# Side-chain swaps in a minibinder against Flavobacterium RecX

This site on the regulatory protein RecX from Flavobacterium posed a mixed chemical problem: a binder had to cover both a stretch rich in lysine and arginine and a patch of aliphatic and aromatic side chains.

Target sequence: MNMIPQAIDLIVVHLITHNFLNEERFARSFARGKHRFKKWGRFRIESELKSRHISSYNITKALQEIPKEVYWTTFHELAEKHWESIKIQNLQQKRKKFCDFLLRKGYETSLIFEKLNDLEKGITSEW

Starting binder sequence: QSLSPYTKSIILSVALRRYLRRLARAAARLAAADDDDDDELDDIQDDIDNAAEDFQWALRLVSQ

Co-folded model of the target and the binder:
Amino acid sequence: MNMIPQAIDLIVVHLITHNFLNEERFARSFARGKHRFKKWGRFRIESELKSRHISSYNITKALQEIPKEVYWTTFHELAEKHWESIKIQNLQQKRKKFCDFLLRKGYETSLIFEKLNDLEKGITSEW
Amino acid sequence: QSLSPYTKSIILSVALRRYLRRLARAAARLAAADDDDDDELDDIQDDIDNAAEDFQWALRLVSQ
Repeated sequence: MNMIPQAIDLIVVHLITHNFLNEERFARSFARGKHRFKKWGRFRIESELKSRHISSYNITKALQEIPKEVYWTTFHELAEKHWESIKIQNLQQKRKKFCDFLLRKGYETSLIFEKLNDLEKGITSEW
Repeated sequence: QSLSPYTKSIILSVALRRYLRRLARAAARLAAADDDDDDELDDIQDDIDNAAEDFQWALRLVSQ
């Protein structure tokens, strides 16, 4: 019976997930909380919900919990704070550390590169 | 809906084992990380917090 522990794990995951009464409500609460408190981007929120066996339909509903304006504001504040916190003098190394951080948080590459370009102009003008 | 004490004990045992396994993985990542890799350390902390939140859900389930 090599599969008995795996079957128990699946049953427990199912019971935990469905005890929240509604998969959509769980997914919405998860997305809202992780974005608000951990500043996660959409790709990371989606990946974590998939690992919890949330349907694609409910993941789409969950991401709607984060208004575009809130997502934009959170991203820019996080990016600006992180850029200033990196004390590496080599600009190429600073860029890589910045991008890797925001990618780990789950933000879109185009958004990250656009912000990087804006931040580099700010550093140049601080003379 | 009420769960039996036996079922509650099974849920807690599985949830605790999952939590401890995730902490062991985080410890391995911490041991492998450079002390000054702030971004990796932040991500390890995120994983620990996420694991603790999942365990707290199991505790709430069995407390009903």

The 64-residue binder faced the basic stretch with acidic residues on its second helix, while nonpolar residues from both helices met the hydrophobic patch. All structures and binding outcomes here were predictions, with no experimental measurements behind them. Each variant was made from the running best, and its swaps were carried forward only if predicted binding improved.

## D46E

Binder D46, on helix 2, formed salt bridges with target K38, R44 and K105 and a hydrogen bond to W40. Carrying D46E, the binder was predicted to bind less well than the starting design. The variant could not be placed reliably on the target. Since the charge was preserved, the extra methylene probably moved the carboxylate out of register with its partners.

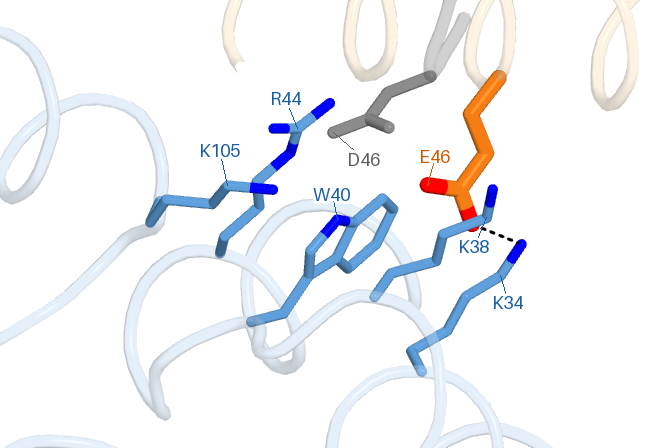
D46E beside target K34, K38, W40, R44 and K105, with the old side chain gray, the new one orange and target residues blue. Only one of the repeated predictions is pictured each time, with dashes for its possible hydrogen bonds; the text follows the consensus of the predictions, so the two can differ.

## N50T

Binder N50, on helix 2, was hydrogen-bonded to target K34, E48 and R52. Predicted affinity registered a rise with N50T, which became the running best. Threonine kept only the bond to K34 but also rested against that lysine, suggesting that a compact, partly nonpolar side chain suited this spot better than a wider polar network.

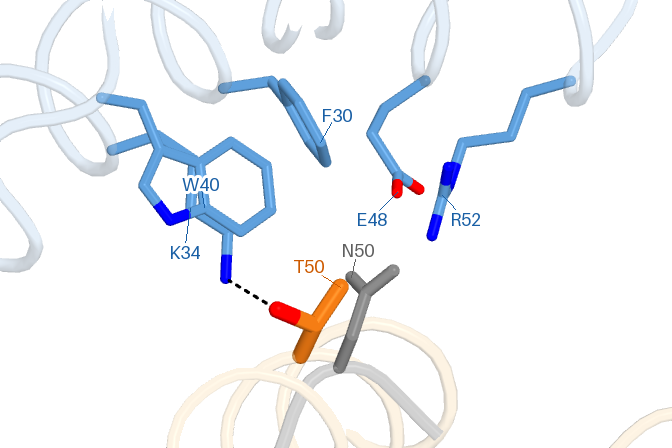
N50T with target F30, K34, W40, E48 and R52.

## Q45H

Binder Q45, on helix 2, only grazed target K38. After Q45H, the computed affinity was about the same, and the swap was not kept. Histidine made equally marginal contact, consistent with a position at the edge of the interface.

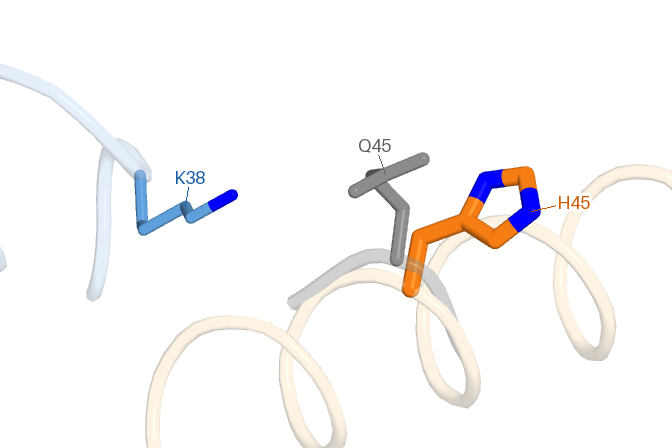
Q45H beside target K38.

## R22F

Binder R22, on helix 1, lay near the like-charged target R52. Under R22F, predicted affinity went down sharply. No dependable binding arrangement emerged. The contacts did not explain the loss, since removing an apparent repulsion would ordinarily help.

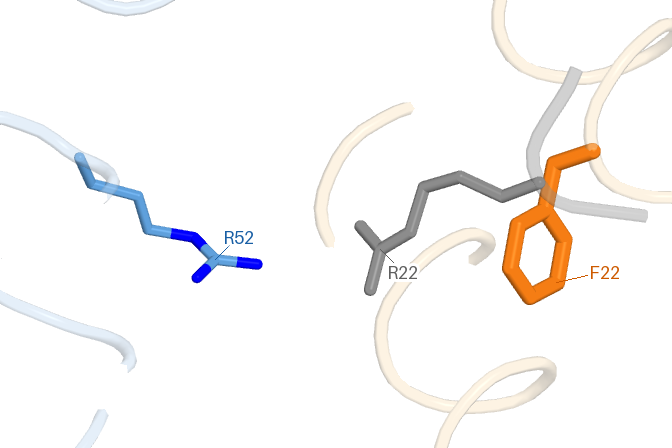
R22F beside target R52.

## V14Y

In the running best, V14 on helix 1 brushed target D9. Carrying V14Y, the binder was essentially unchanged in predicted binding, so valine stayed. Tyrosine lay against target D9, V12, V13 and I16, but the cost of accommodating its large ring and hydroxyl may have offset the added contact.

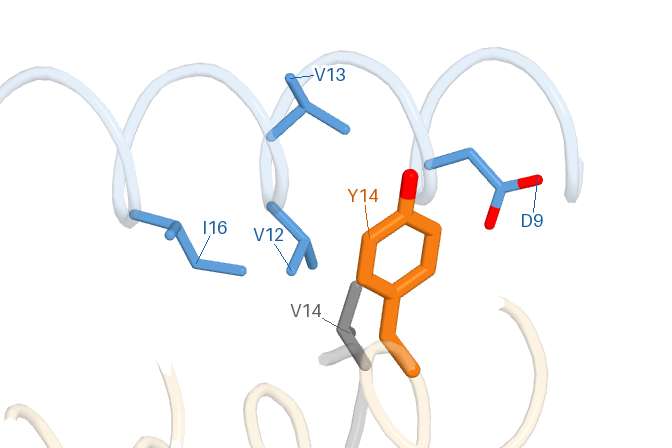
V14Y with target D9, V12, V13 and I16.

## D42W/T50W

On helix 2, binder D42 formed a salt bridge with target K105, and binder T50 leaned on and hydrogen-bonded to target K34. The affinity prediction for D42W/T50W came back far lower. The modelled complex was uncertain. Lost polar contacts and crowding by the indole rings were both plausible causes, and neither swap could be singled out.

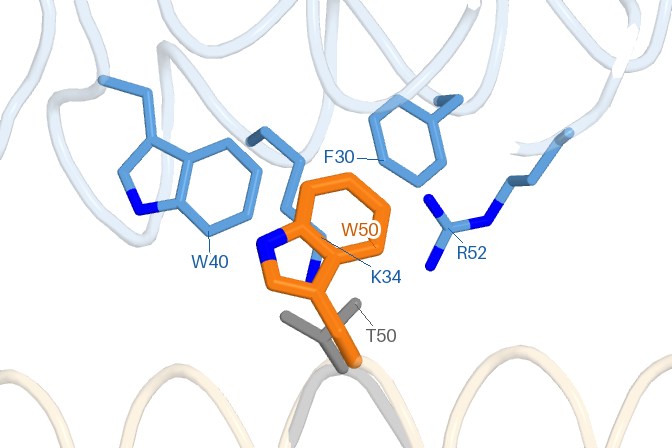
T50W, with the variant laid onto the earlier design's pose, beside target F30, K34, W40 and R52.

## E53R

Binder E53, on helix 2, made a salt bridge with target K34. After E53R, the expected affinity was much lower. The binder had no well-defined position on the target, probably because reversing the charge turned attraction to the lysine into repulsion.

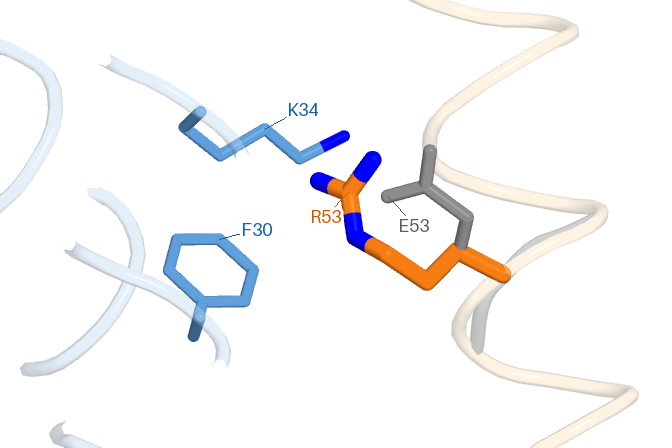
E53R, overlaid on the earlier design's pose, with target F30 and K34.

## D46F

Binder D46 sat against target K38 and W40, hydrogen-bonding to the tryptophan and pairing with K38, R44 and K105. Under D46F, modelled affinity fell steeply. No trustworthy complex was obtained. A phenyl ring could supply neither the charge nor the hydrogen bond, and was probably too bulky for this cluster.

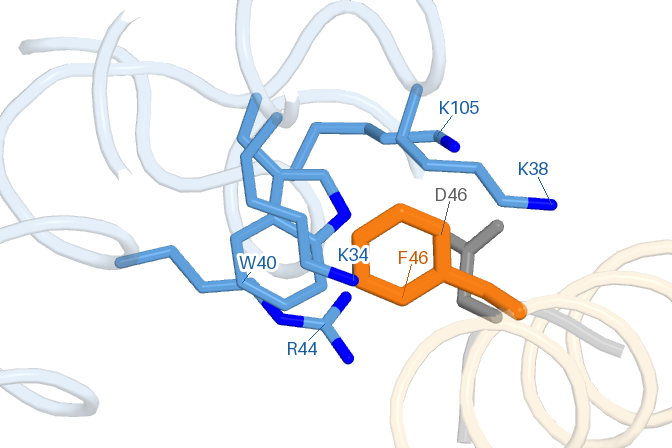
D46F, overlaid on the earlier design's pose, with target K34, K38, W40, R44 and K105.

## D42E/W57Y

Binder D42 paired with target K105, while binder W57, farther along helix 2, lay against target L21 and F26. Carrying D42E/W57Y, the binder was improved in predicted binding and became the running best.

E42 kept the salt bridge and added contact with target F101. Y57 retained L21 and F26 and also reached target I16, although binder D46 lost its salt bridge to target R44. Glutamate's longer reach, tyrosine's smaller ring or both may have improved the fit; neither was tested alone.

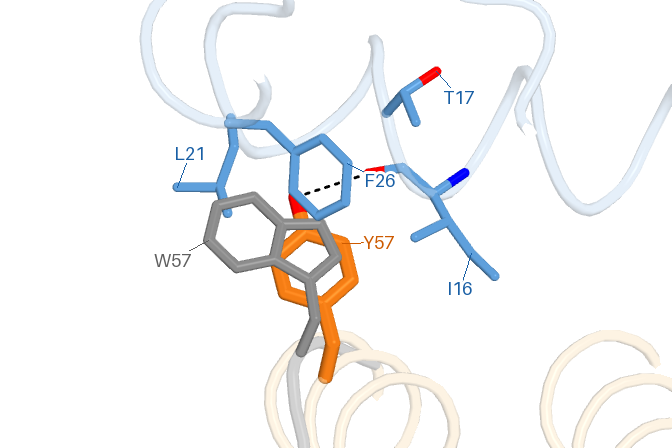
W57Y with target I16, T17, L21 and F26.

## E40V

Binder E40, early in helix 2, formed a salt bridge with target R104. The affinity prediction for E40V was about flat, and glutamate was retained. Valine scarcely reached R104, and binder E42 lost contact with target F101. Meanwhile, binder D37 gained a salt bridge to target K97, and binder R29 no longer sat near R104, so gains and losses may have cancelled.

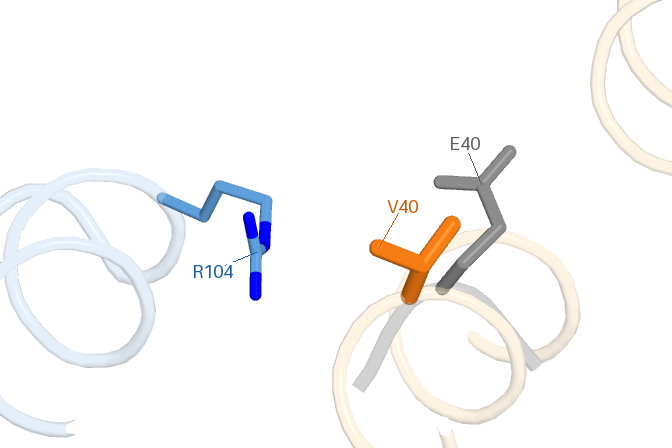
E40V beside target R104.

## L16S/T50D

Binder L16, on helix 1, had no consistent target contact, whereas T50 touched and hydrogen-bonded to target K34. After L16S/T50D, predicted affinity was far lower. The binding geometry was unresolved. Serine might have weakened the binder's own fold, or aspartate might have been repelled by nearby target E48, but the effects could not be separated.

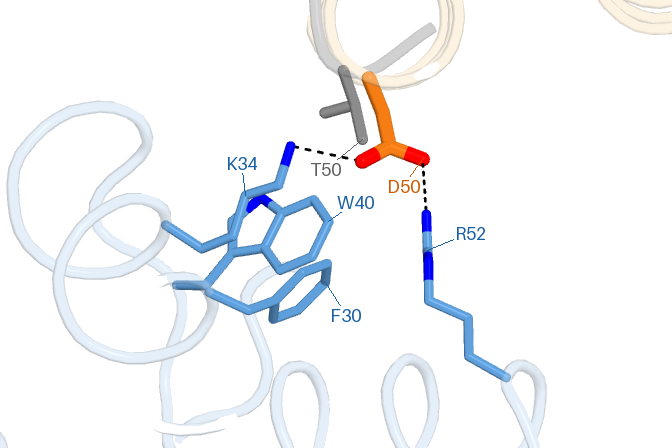
T50D with target F30, K34, W40 and R52.

## L61I

Binder L61, late in helix 2, rested against target I16 and F20. Under L61I, computed affinity held roughly steady, and leucine stayed. Isoleucine only skimmed I16, while binder Q1 picked up contact with F20, possibly compensating.

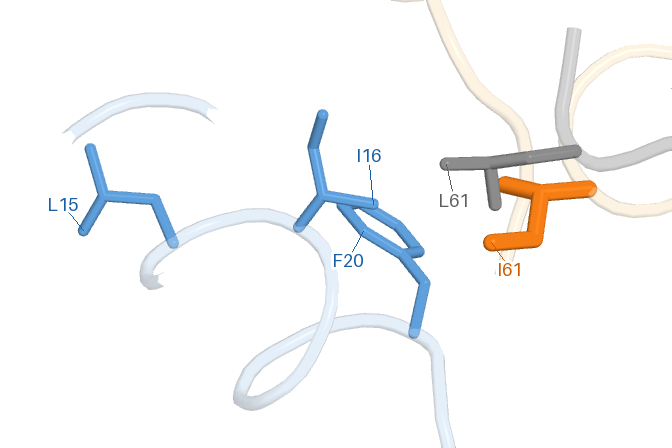
L61I with target L15, I16 and F20.

## D39S

Binder D39, on helix 2, hydrogen-bonded to target H82, formed a salt bridge with K97 and lay against F101. Carrying D39S, the binder was severely impaired in predicted binding relative to the running best. Its placement became unreliable. Short, neutral serine presumably could not replace the carboxylate between the histidine and lysine.

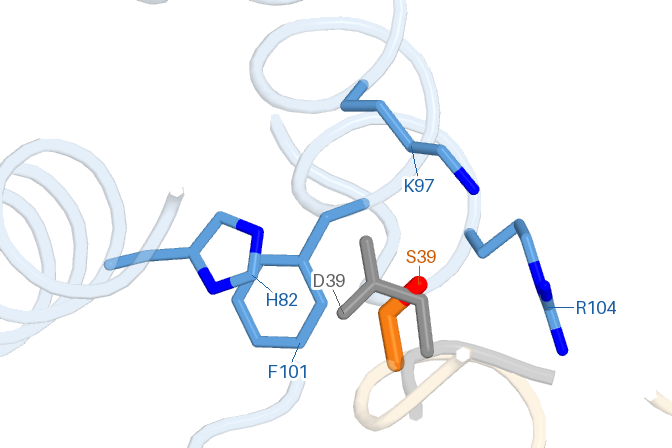
D39S with target H82, K97, F101 and R104.

## R29W/E53P

Binder R29, on helix 1, sat near the like-charged target R104, and binder E53 paired with target K34. Predicted affinity registered a large drop with R29W/E53P. No convincing complex emerged. Proline removed the charge and probably distorted helix 2, in line with the earlier sensitivity of position 53, although the tryptophan may also have contributed.

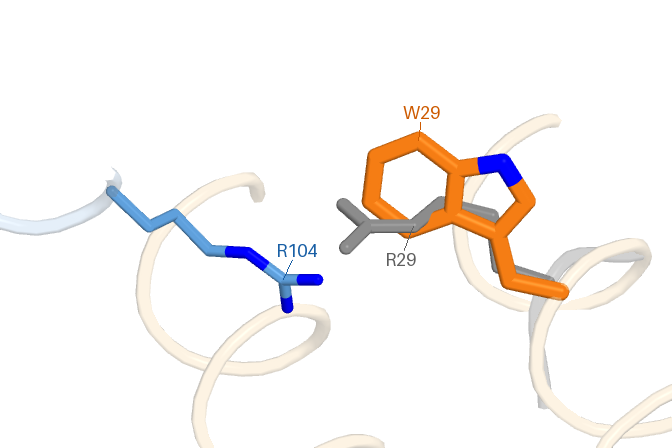
R29W, with the variant laid onto the earlier design's pose, beside target R104.

## D39E

In the running best, D39 still engaged target H82, K97 and F101. After D39E, the modelled affinity was much lower. New contacts could not be assigned with confidence. Together with D39S, this suggested that the position needed both a negative charge and the particular reach of aspartate.

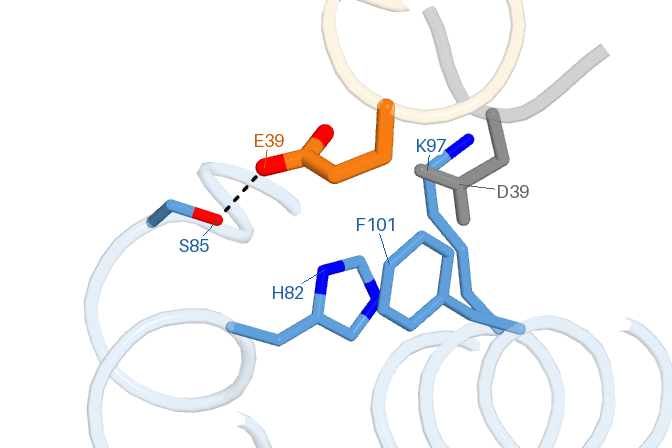
D39E with target H82, S85, K97 and F101.

## D46Q/Q64I

Binder D46 paired with target K38 and K105 and hydrogen-bonded to W40, while Q64, at the binder's C terminus, made no lasting target contact. Under D46Q/Q64I, expected affinity went down sharply. The variant lacked a reliable bound position. Given the earlier swaps at 46, loss of aspartate was the likelier cause, though Q64I was not tested separately.

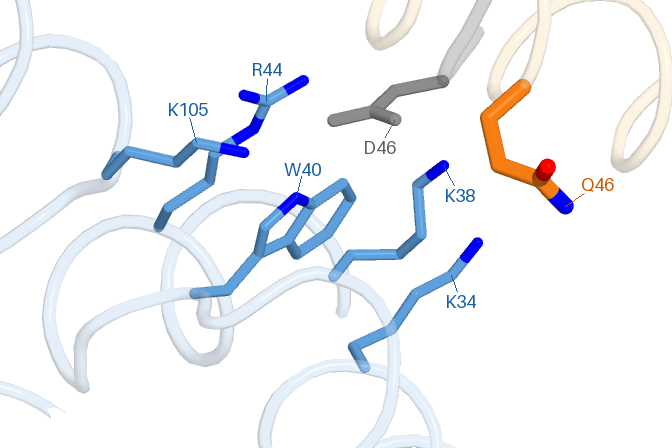
D46Q with target K34, K38, W40, R44 and K105.

## D54L

Binder D54, on helix 2, formed a salt bridge with target R52. Carrying D54L, the binder was predicted to bind far more weakly than the running best. Its orientation on the target was uncertain. Leucine apparently could not make up for the lost ion pair, despite the aromatic target residues nearby.

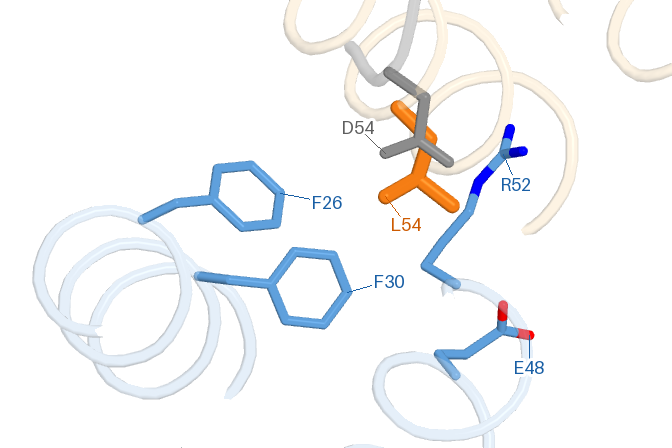
D54L with target F26, F30, E48 and R52.

## D47N

Binder D47, on helix 2, made a salt bridge with target R44 but also lay near the negatively charged target E48. The affinity prediction for D47N came back higher, and the swap was kept. Asparagine held R44 through a hydrogen bond, probably preserving a useful contact while relieving repulsion from E48.

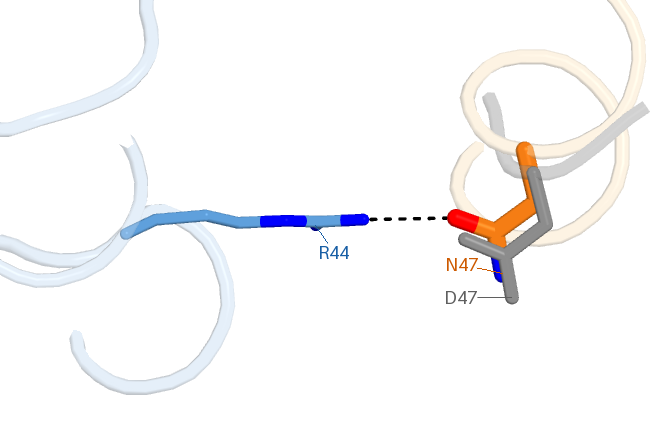
D47N beside target R44.

## N50T/D42E/W57Y/D47N

The overall best design carried N50T/D42E/W57Y/D47N. It was predicted to bind far better than the starting design, and its interface was modelled with confidence.

Final binder sequence: QSLSPYTKSIILSVALRRYLRRLARAAARLAAADDDDDDELEDIQDNIDTAAEDFQYALRLVSQ

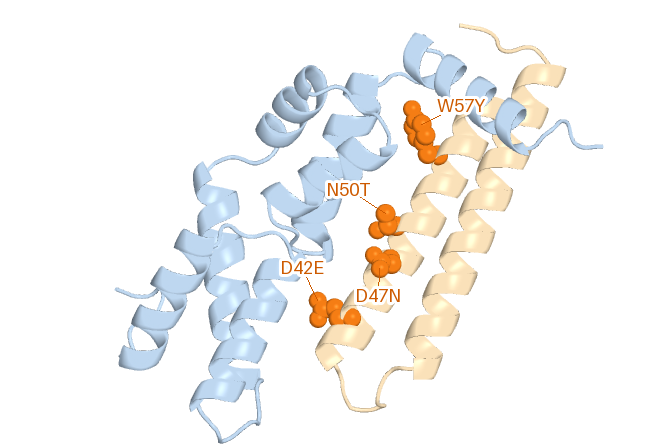
The whole final complex, with the target pale blue, the binder pale orange and side chains that differ from the start as orange spheres.

## What the predictions favored

The predictions favored an acidic face on helix 2 with closely matched side-chain lengths. Aspartate was preferred at binder position 39, facing target H82 and K97, and at 46, facing target K38, W40 and K105; even glutamate was disfavored at both. Binder E53 and D54 also appeared to carry the interface, through salt bridges to target K34 and R52, respectively.

Near target E48, compact neutral side chains were favored: asparagine at binder position 47 and threonine at 50. Glutamate at 42 and tyrosine at 57 were favored as a pair, the former reaching target F101 and K105 and the latter target L21 and F26. Binder positions 14, 40, 45 and 61 each tolerated the one swap tried, without gain.

The predictions argued against removing or reversing the key negative charges, and against replacing binder R22 with phenylalanine despite its like-charged neighbor. Tryptophan at 29, 42 or 50, serine at 16, aspartate at 50 and proline at 53 also appeared best avoided, although that evidence came only from paired swaps.